The binder covered a surface of a SnoaL-like domain-containing protein from Pseudomonadota that was built mostly of β-strands. Aromatic and aliphatic side chains lay across the strands, bordered by charged residues and loops.

Target sequence: MTMLGKSRAELIRGYFSAYQANNKAAVAAVLADDFTFTSPYDDAINRATYFERCWPDSPAFSSIVIERICEDEDAAFVLYRCETADGKTFRNTELHLFHDDRLRAVEVYFGASYRDGVFVAQKPSS

The starting design, a 74-residue minibinder, laid two helices against this surface.

Starting sequence: MTAADIKVILEIMEFALDFFDALLQQARRHVKAGGGTDPKLLAEEAAALANLHAYKRAYQWLYRIYERQKKAEQ

Modelled complex:
Amino acid sequence: MTMLGKSRAELIRGYFSAYQANNKAAVAAVLADDFTFTSPYDDAINRATYFERCWPDSPAFSSIVIERICEDEDAAFVLYRCETADGKTFRNTELHLFHDDRLRAVEVYFGASYRDGVFVAQKPSS
Amino acid sequence: MTAADIKVILEIMEFALDFFDALLQQARRHVKAGGGTDPKLLAEEAAALANLHAYKRAYQWLYRIYERQKKAEQ
Repeated sequence: MTMLGKSRAELIRGYFSAYQANNKAAVAAVLADDFTFTSPYDDAINRATYFERCWPDSPAFSSIVIERICEDEDAAFVLYRCETADGKTFRNTELHLFHDDRLRAVEVYFGASYRDGVFVAQKPSS
Repeated sequence: MTAADIKVILEIMEFALDFFDALLQQARRHVKAGGGTDPKLLAEEAAALANLHAYKRAYQWLYRIYERQKKAEQ
């Protein structure tokens, strides 16, 4: 089957490319039926909730560039850099978990953000 | 992928872990402020704790990859 021949790096790049192109159908096609999404604001939300809460009405970033992929077993840690339309940059890490060559889970770890080369810490409210 | 490259990823994940720890601390303060028995607030605390544990497990997994790569570079 053609899906069994795809590398995980190809799936990861496809996911980010589809997201950047605002192609919801292409993203949905690479997610497992039991897909969950976790971030600082989302606690293992399912496919439907992910598309309702996390999918932007228009592309959120002017660019998303994958910088590093570290694969182990059925997981990959993906470091990427984002640029916003107003020129801010930041880097995130995502843990991608795979099942049957589909993306079963994504967990997002926010990295530091910068404005004009100066660190802007994201501080929790207390 | 070098050990140094993996260490950059670990450092970014450390910022995220600090954020999840702060969210758990906030949820615990809310439980206490609500008298300690509000089931909605208790559920929010449990979710925050589970999320922090999941992120710690992911960090520990990457840390093991890092240690393996470091050893391979010796």

All structures and outcomes here were computed, with designs ranked by their predicted interfaces and not by experiment. Each design was made from, and compared with, the best one so far, called the parent sequence.

## Design 1: L62E

The change L62E ranked worse. In the binder's second helix, L62 had rested against target F77, and with glutamate there was no reliable model of the complex. Burying a charge beside an aromatic ring was probably costly.

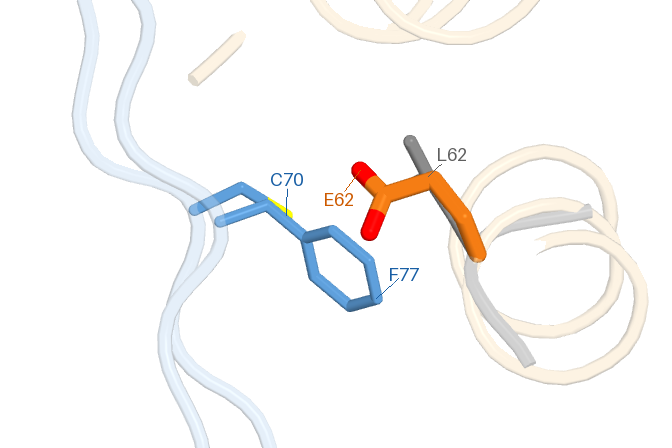
L62E is overlaid on the earlier pose, with the old side chain gray, the new one orange, and target C70 and F77 blue. Throughout, dashed lines are the polar contacts of just the one model drawn; the description keeps to bonds found in a majority of the models.

## Design 2: I9N, I12Y, R29L, A58Y

The calculation disfavored I9N, I12Y, R29L and A58Y together. Binder I9 had touched target R68, I12 had met target L79 and R91, and A58 had faced target Y109, while R29 had no lasting partner. The variant could not be placed with confidence, and no single change could be blamed.

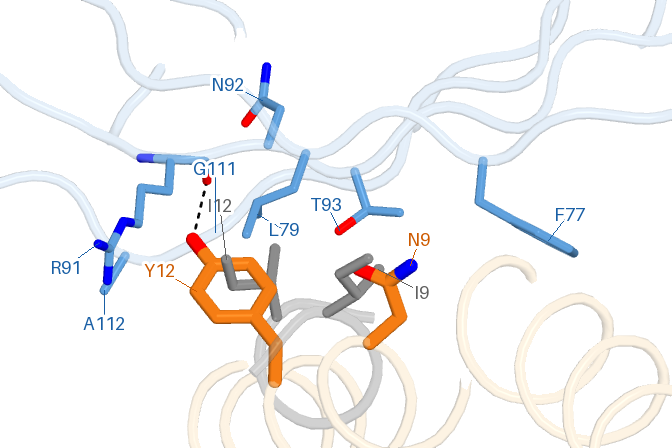
I12Y and I9N are shown near target F77, L79, R91 and T93.

## Design 3: D5L, R68Y

With D5L and R68Y, the design was predicted to bind worse. Binder D5 had formed a salt bridge with target R68, and the binder's own R68 another with target D72. No dependable pose emerged, plausibly because neutral side chains could not replace these charge pairs.

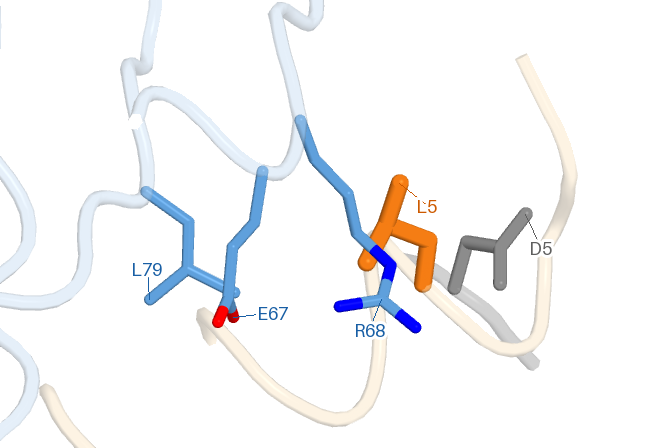
D5L is overlaid on the earlier pose beside target E67, R68 and L79.

## Design 4: I9R

On its own, I9R ranked lower. The isoleucine, in the first helix, had lain against target R68. Arginine would have put like charges side by side, which may explain why the binder's placement became uncertain.

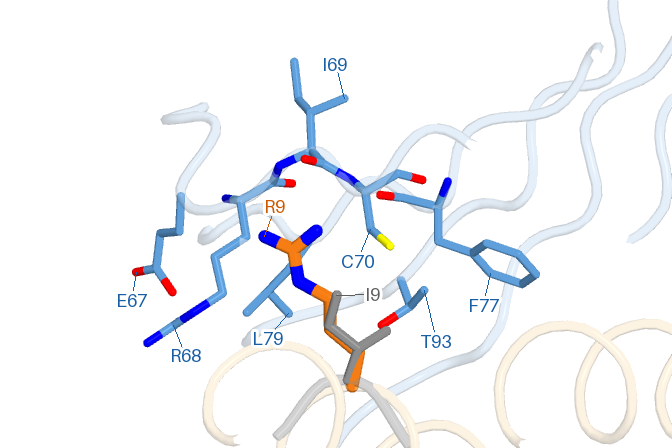
I9R is overlaid on the earlier pose near target R68, C70, F77 and L79.

## Design 5: V8W, A54R

The pair V8W and A54R ranked far better and gave the new parent sequence. Binder V8 had only grazed target R68, L79 and R91, whereas the larger W8 packed against R68. In the second helix, A54 had lacked a steady contact, but R54 reached target T38 and formed a salt bridge with target D43. Binder F19 also gained contact with target A121. Either longer side chain, or both, could have supplied the benefit.

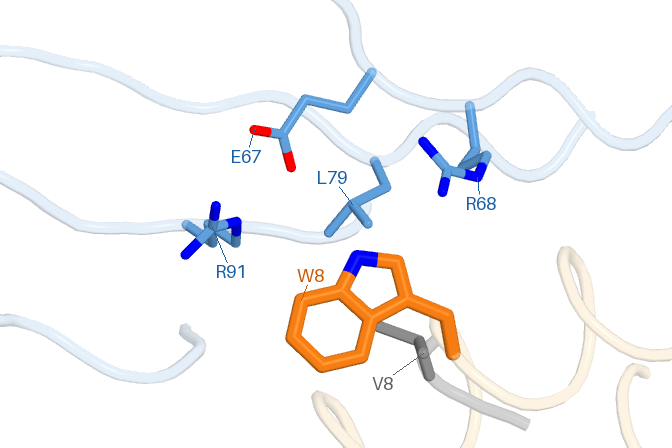
V8W is shown beside target R68, L79 and R91.

## Design 6: Y55G

Y55G was predicted to boost binding and was carried forward. The second-helix tyrosine had leaned on target Y109, which glycine scarcely reached. Elsewhere, binder I9, M13 and F15 gained contacts with target T93, F77 and G111, respectively, while F19 left target A121 and N51 left target P40. Removing the ring may have let the first helix settle against the strands.

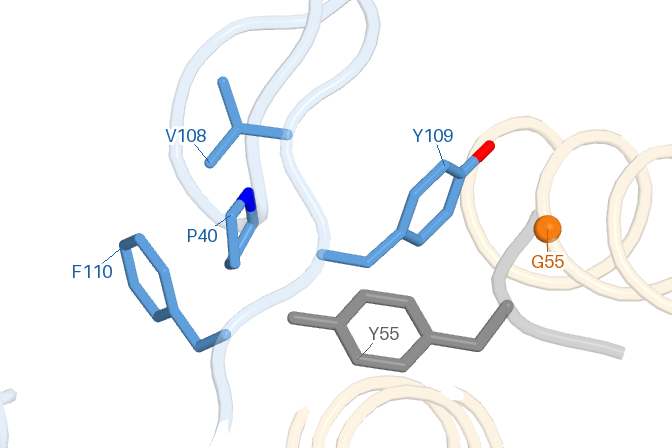
Y55G is shown near target P40, V108, Y109 and F110.

## Design 7: F20Y, L62P

Combining F20Y with L62P gave a design that ranked worse. Binder position 20 still met target P40 and Y109, and position 62 still met target F77. Binder I65 lost its contact with F77, although I9 gained one. Proline's tendency to distort a helix offered a likely explanation.

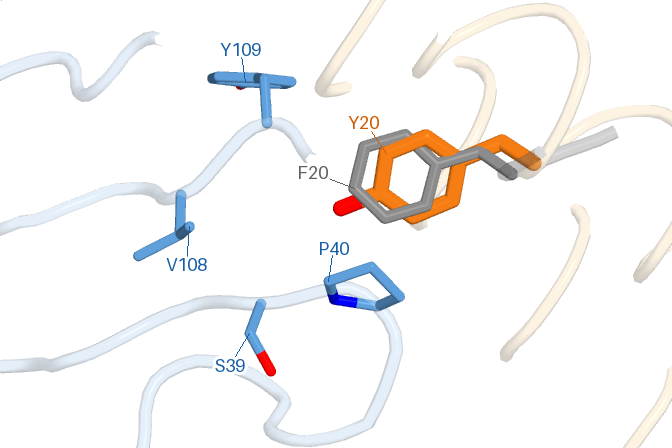
F20Y is shown beside target P40, V108 and Y109.

## Design 8: A16S, F20Y

A16S with F20Y left the ranking about the same, and neither was kept. Both first-helix positions retained their packing. S16 added hydrogen bonds to the backbone of target Y109 and F110, and Y20 to that of target V108. These bonds perhaps only repaid the cost of taking the hydroxyls out of water.

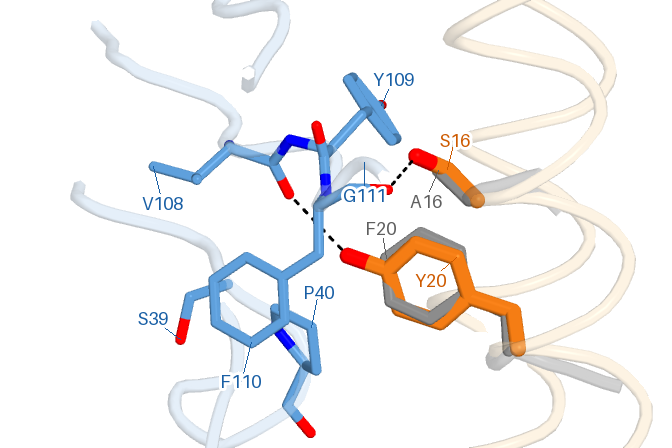
F20Y and A16S are shown with target P40, V108, Y109 and F110.

## Design 9: M1D, F20W

The design carrying M1D and F20W was predicted to bind far worse. The binder's terminal M1 had covered target R68 and C70, but D1 merely brushed target I69 and C70. W20 kept the contacts with target P40 and Y109. Lost methionine packing or an oversized ring could have been responsible.

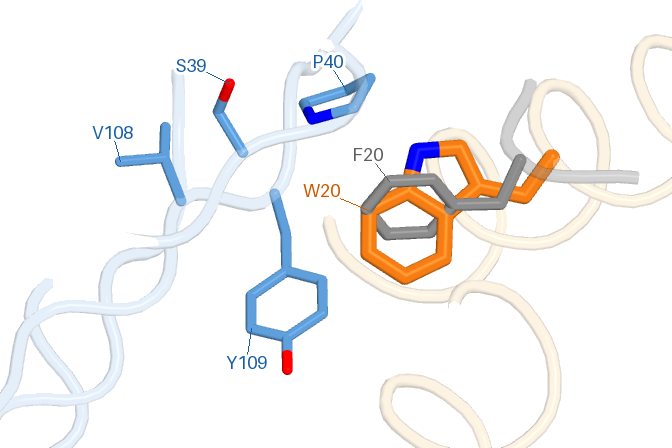
F20W is shown near target S39, P40 and Y109.

## Design 10: I9M, L62M

I9M and L62M ranked about level with the parent sequence, which was retained. M9 kept target R68 and L79 and exchanged T93 for C70 and F77. M62 stayed on target F77, while binder M13 lost it. Flexible, nonpolar side chains appeared acceptable at both sites.

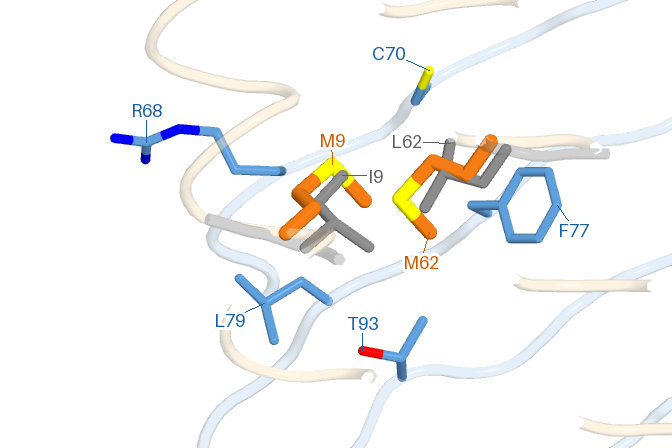
I9M and L62M are shown with target R68, C70, F77, L79 and T93.

## Design 11: W61F, L62F

The calculation strongly disfavored W61F with L62F. Binder W61 had hydrogen-bonded to target D72 and nestled among A75, F77, L95 and L97, with binder L62 also on F77. The variant had no trustworthy pose. Phenylalanine lacks tryptophan's hydrogen-bond donor, and a ring at position 62 may also have caused crowding.

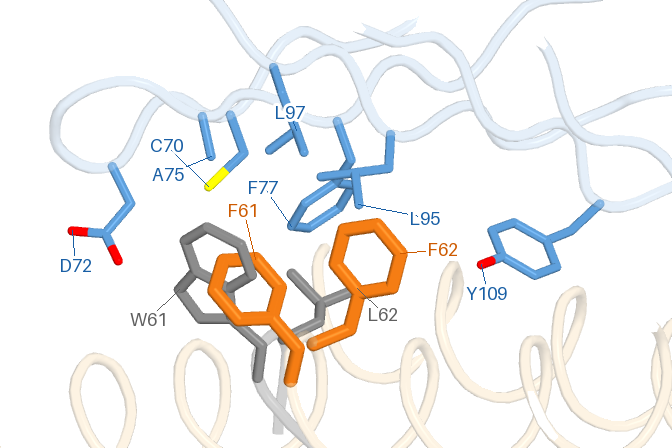
W61F and L62F are shown among target D72, A75, F77, L95 and L97.

## Design 12: L23F

The single change L23F ranked lower. Neither side chain at this first-helix position held a steady target contact, so the effect was presumably indirect. Binder I9, M13 and F15 lost their contacts with target T93, F77 and G111, although I12 gained target T93 and N51 gained target T38.

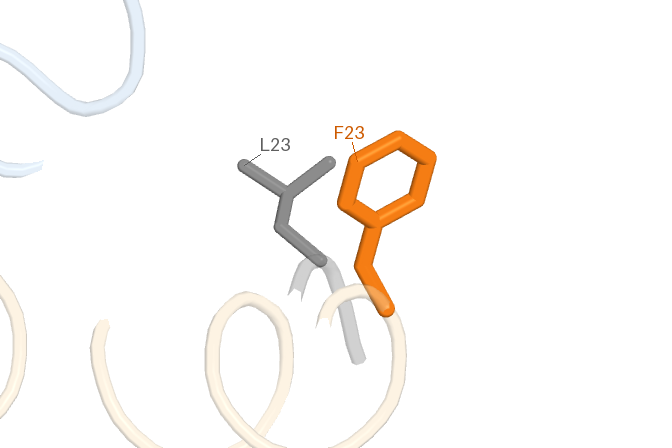
L23F is shown with the old binder overlaid on the new pose and no target residue close enough to draw.

## Design 13: D5N, F15Y

Together, D5N and F15Y were predicted to bind better, and both entered the parent sequence. N5 replaced the salt bridge to target R68 with a hydrogen bond. Y15 kept target G111, A112 and F119 and extended to A121, while binder F19 gained the target loop from Q122 to P124. This wider coverage may have helped, though neither change was tested alone.

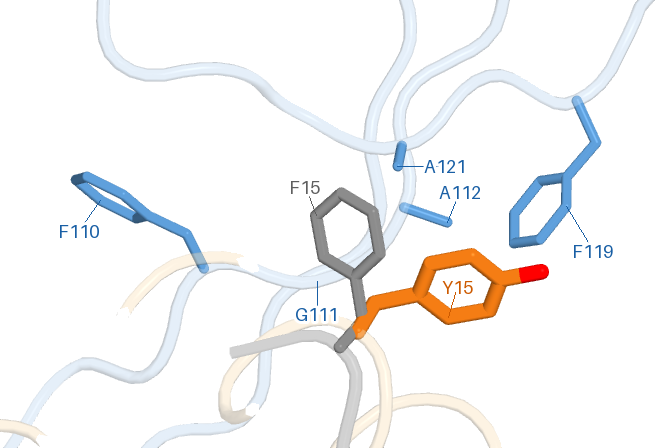
F15Y is shown with target G111, A112, F119 and A121.

## Design 14: I12V, A22Q, A58Y, R68K

The set I12V, A22Q, A58Y and R68K ranked far worse. V12 kept target L79 and R91 and added N92 and T93. However, Q22 lost alanine's contact with target P124, Y58 met target L95, L97 and E107 in place of Y109, and K68 lost the salt bridge to target D72. The backbone hydrogen bond between binder A16 and target F110 also disappeared. Several losses may have added up.

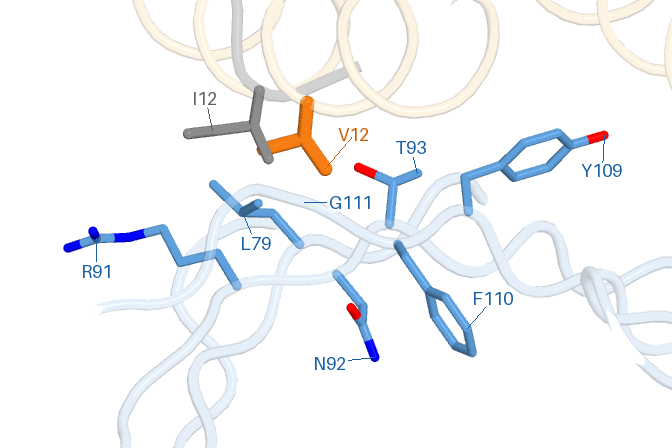
I12V is shown near target L79, R91, N92 and T93.

## Design 15: N5D, W8V, I12N, A47Q

N5D, W8V, I12N and A47Q were favored by the calculation and carried forward. The first two restored starting residues: D5 regained its salt bridge with target R68, and V8 kept R68 but gave up tryptophan's contacts with L79 and R91. Like isoleucine, N12 lay against target L79 and R91, but it also hydrogen-bonded to target T93 and the backbone of R91 and A112. Q47 reached target D43, which alanine had not. The amide at position 12 seemed well matched to these polar groups, but its share of the gain was not isolated.

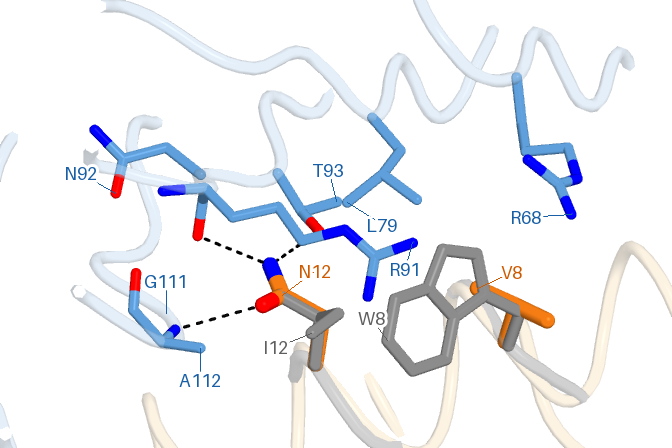
I12N and W8V are shown with target R68, L79, R91, T93 and A112.

## Design 16: Y15H, L62Y

Y15H with L62Y was predicted to diminish binding sharply. H15 still met target G111, A112 and F119. Y62 kept target F77 but lost C70, and binder R54 lost target E107. A smaller ring at position 15 or a bulkier one at 62 may have fitted poorly, though the contacts did not fully explain so large a drop.

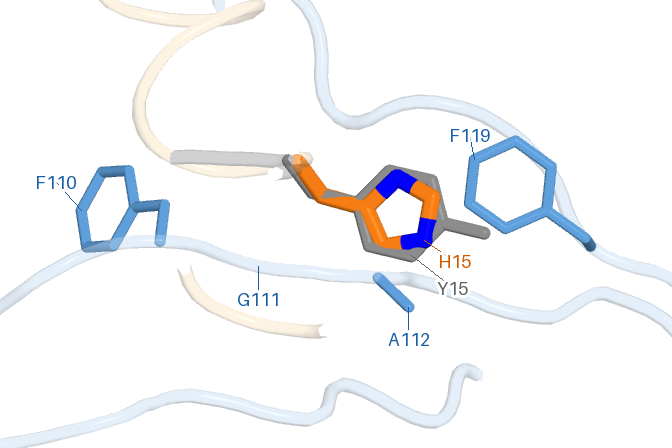
Y15H is shown beside target F110, G111, A112 and F119.

## Design 17: D5K, I9M, A22I, L62K

With D5K, I9M, A22I and L62K, the design ranked far lower. No reliable pose remained to show whether M9 still met target R68 and L79, or I22 still met target P124. The lysines were the likeliest causes, since K5 reversed the charge facing target R68 and K62 replaced nonpolar packing against target C70 and F77.

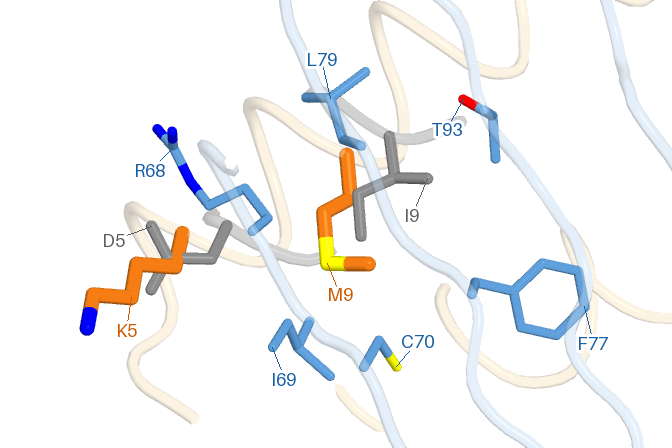
I9M and D5K are overlaid on the earlier pose near target R68, C70, F77 and L79.

## What the target wants from a binder

Design 15 was the best overall and ranked far better than the start, from which it differed by I12N, F15Y, A47Q, A54R and Y55G.

Final sequence: MTAADIKVILENMEYALDFFDALLQQARRHVKAGGGTDPKLLAEEAQALANLHRGKRAYQWLYRIYERQKKAEQ

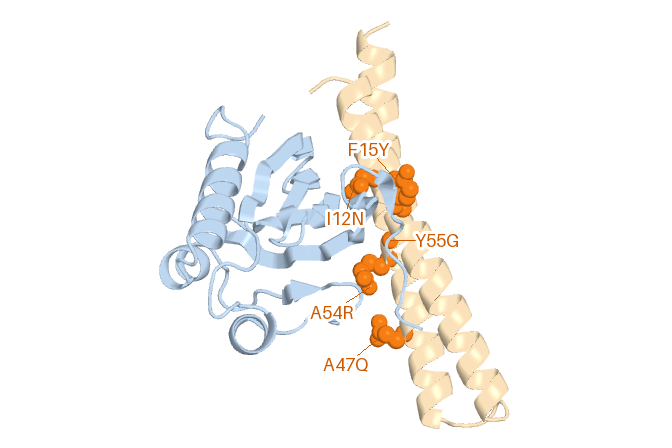
The final complex is shown with the target pale blue, the binder pale orange, and side chains that differ from the start as orange spheres.

The predictions favored a hydrophobic patch of binder W61, L62 and I65 over target F77, with W61 and binder R68 making polar contacts to target D72. Facing target R68, they accepted aspartate or asparagine at binder position 5 and isoleucine or methionine at 9. Along the first helix, the best design offered a hydrogen-bonding amide at 12, alanine at 16, and aromatic rings at 15, 19 and 20. On the second, it placed long polar side chains at 47 and 54, near target D43 and T38, and small residues at 55 and 58, near target Y109.

The predictions disfavored arginine at binder position 9, phenylalanine at 23 and glutamate at 62. Designs with lysine, proline or an aromatic ring at 62, tyrosine at 58, or a replacement for M1, W61 or binder R68 also ranked lower, though always alongside other changes. Of the residues tried at position 62, only leucine and methionine appeared in designs that held their rank.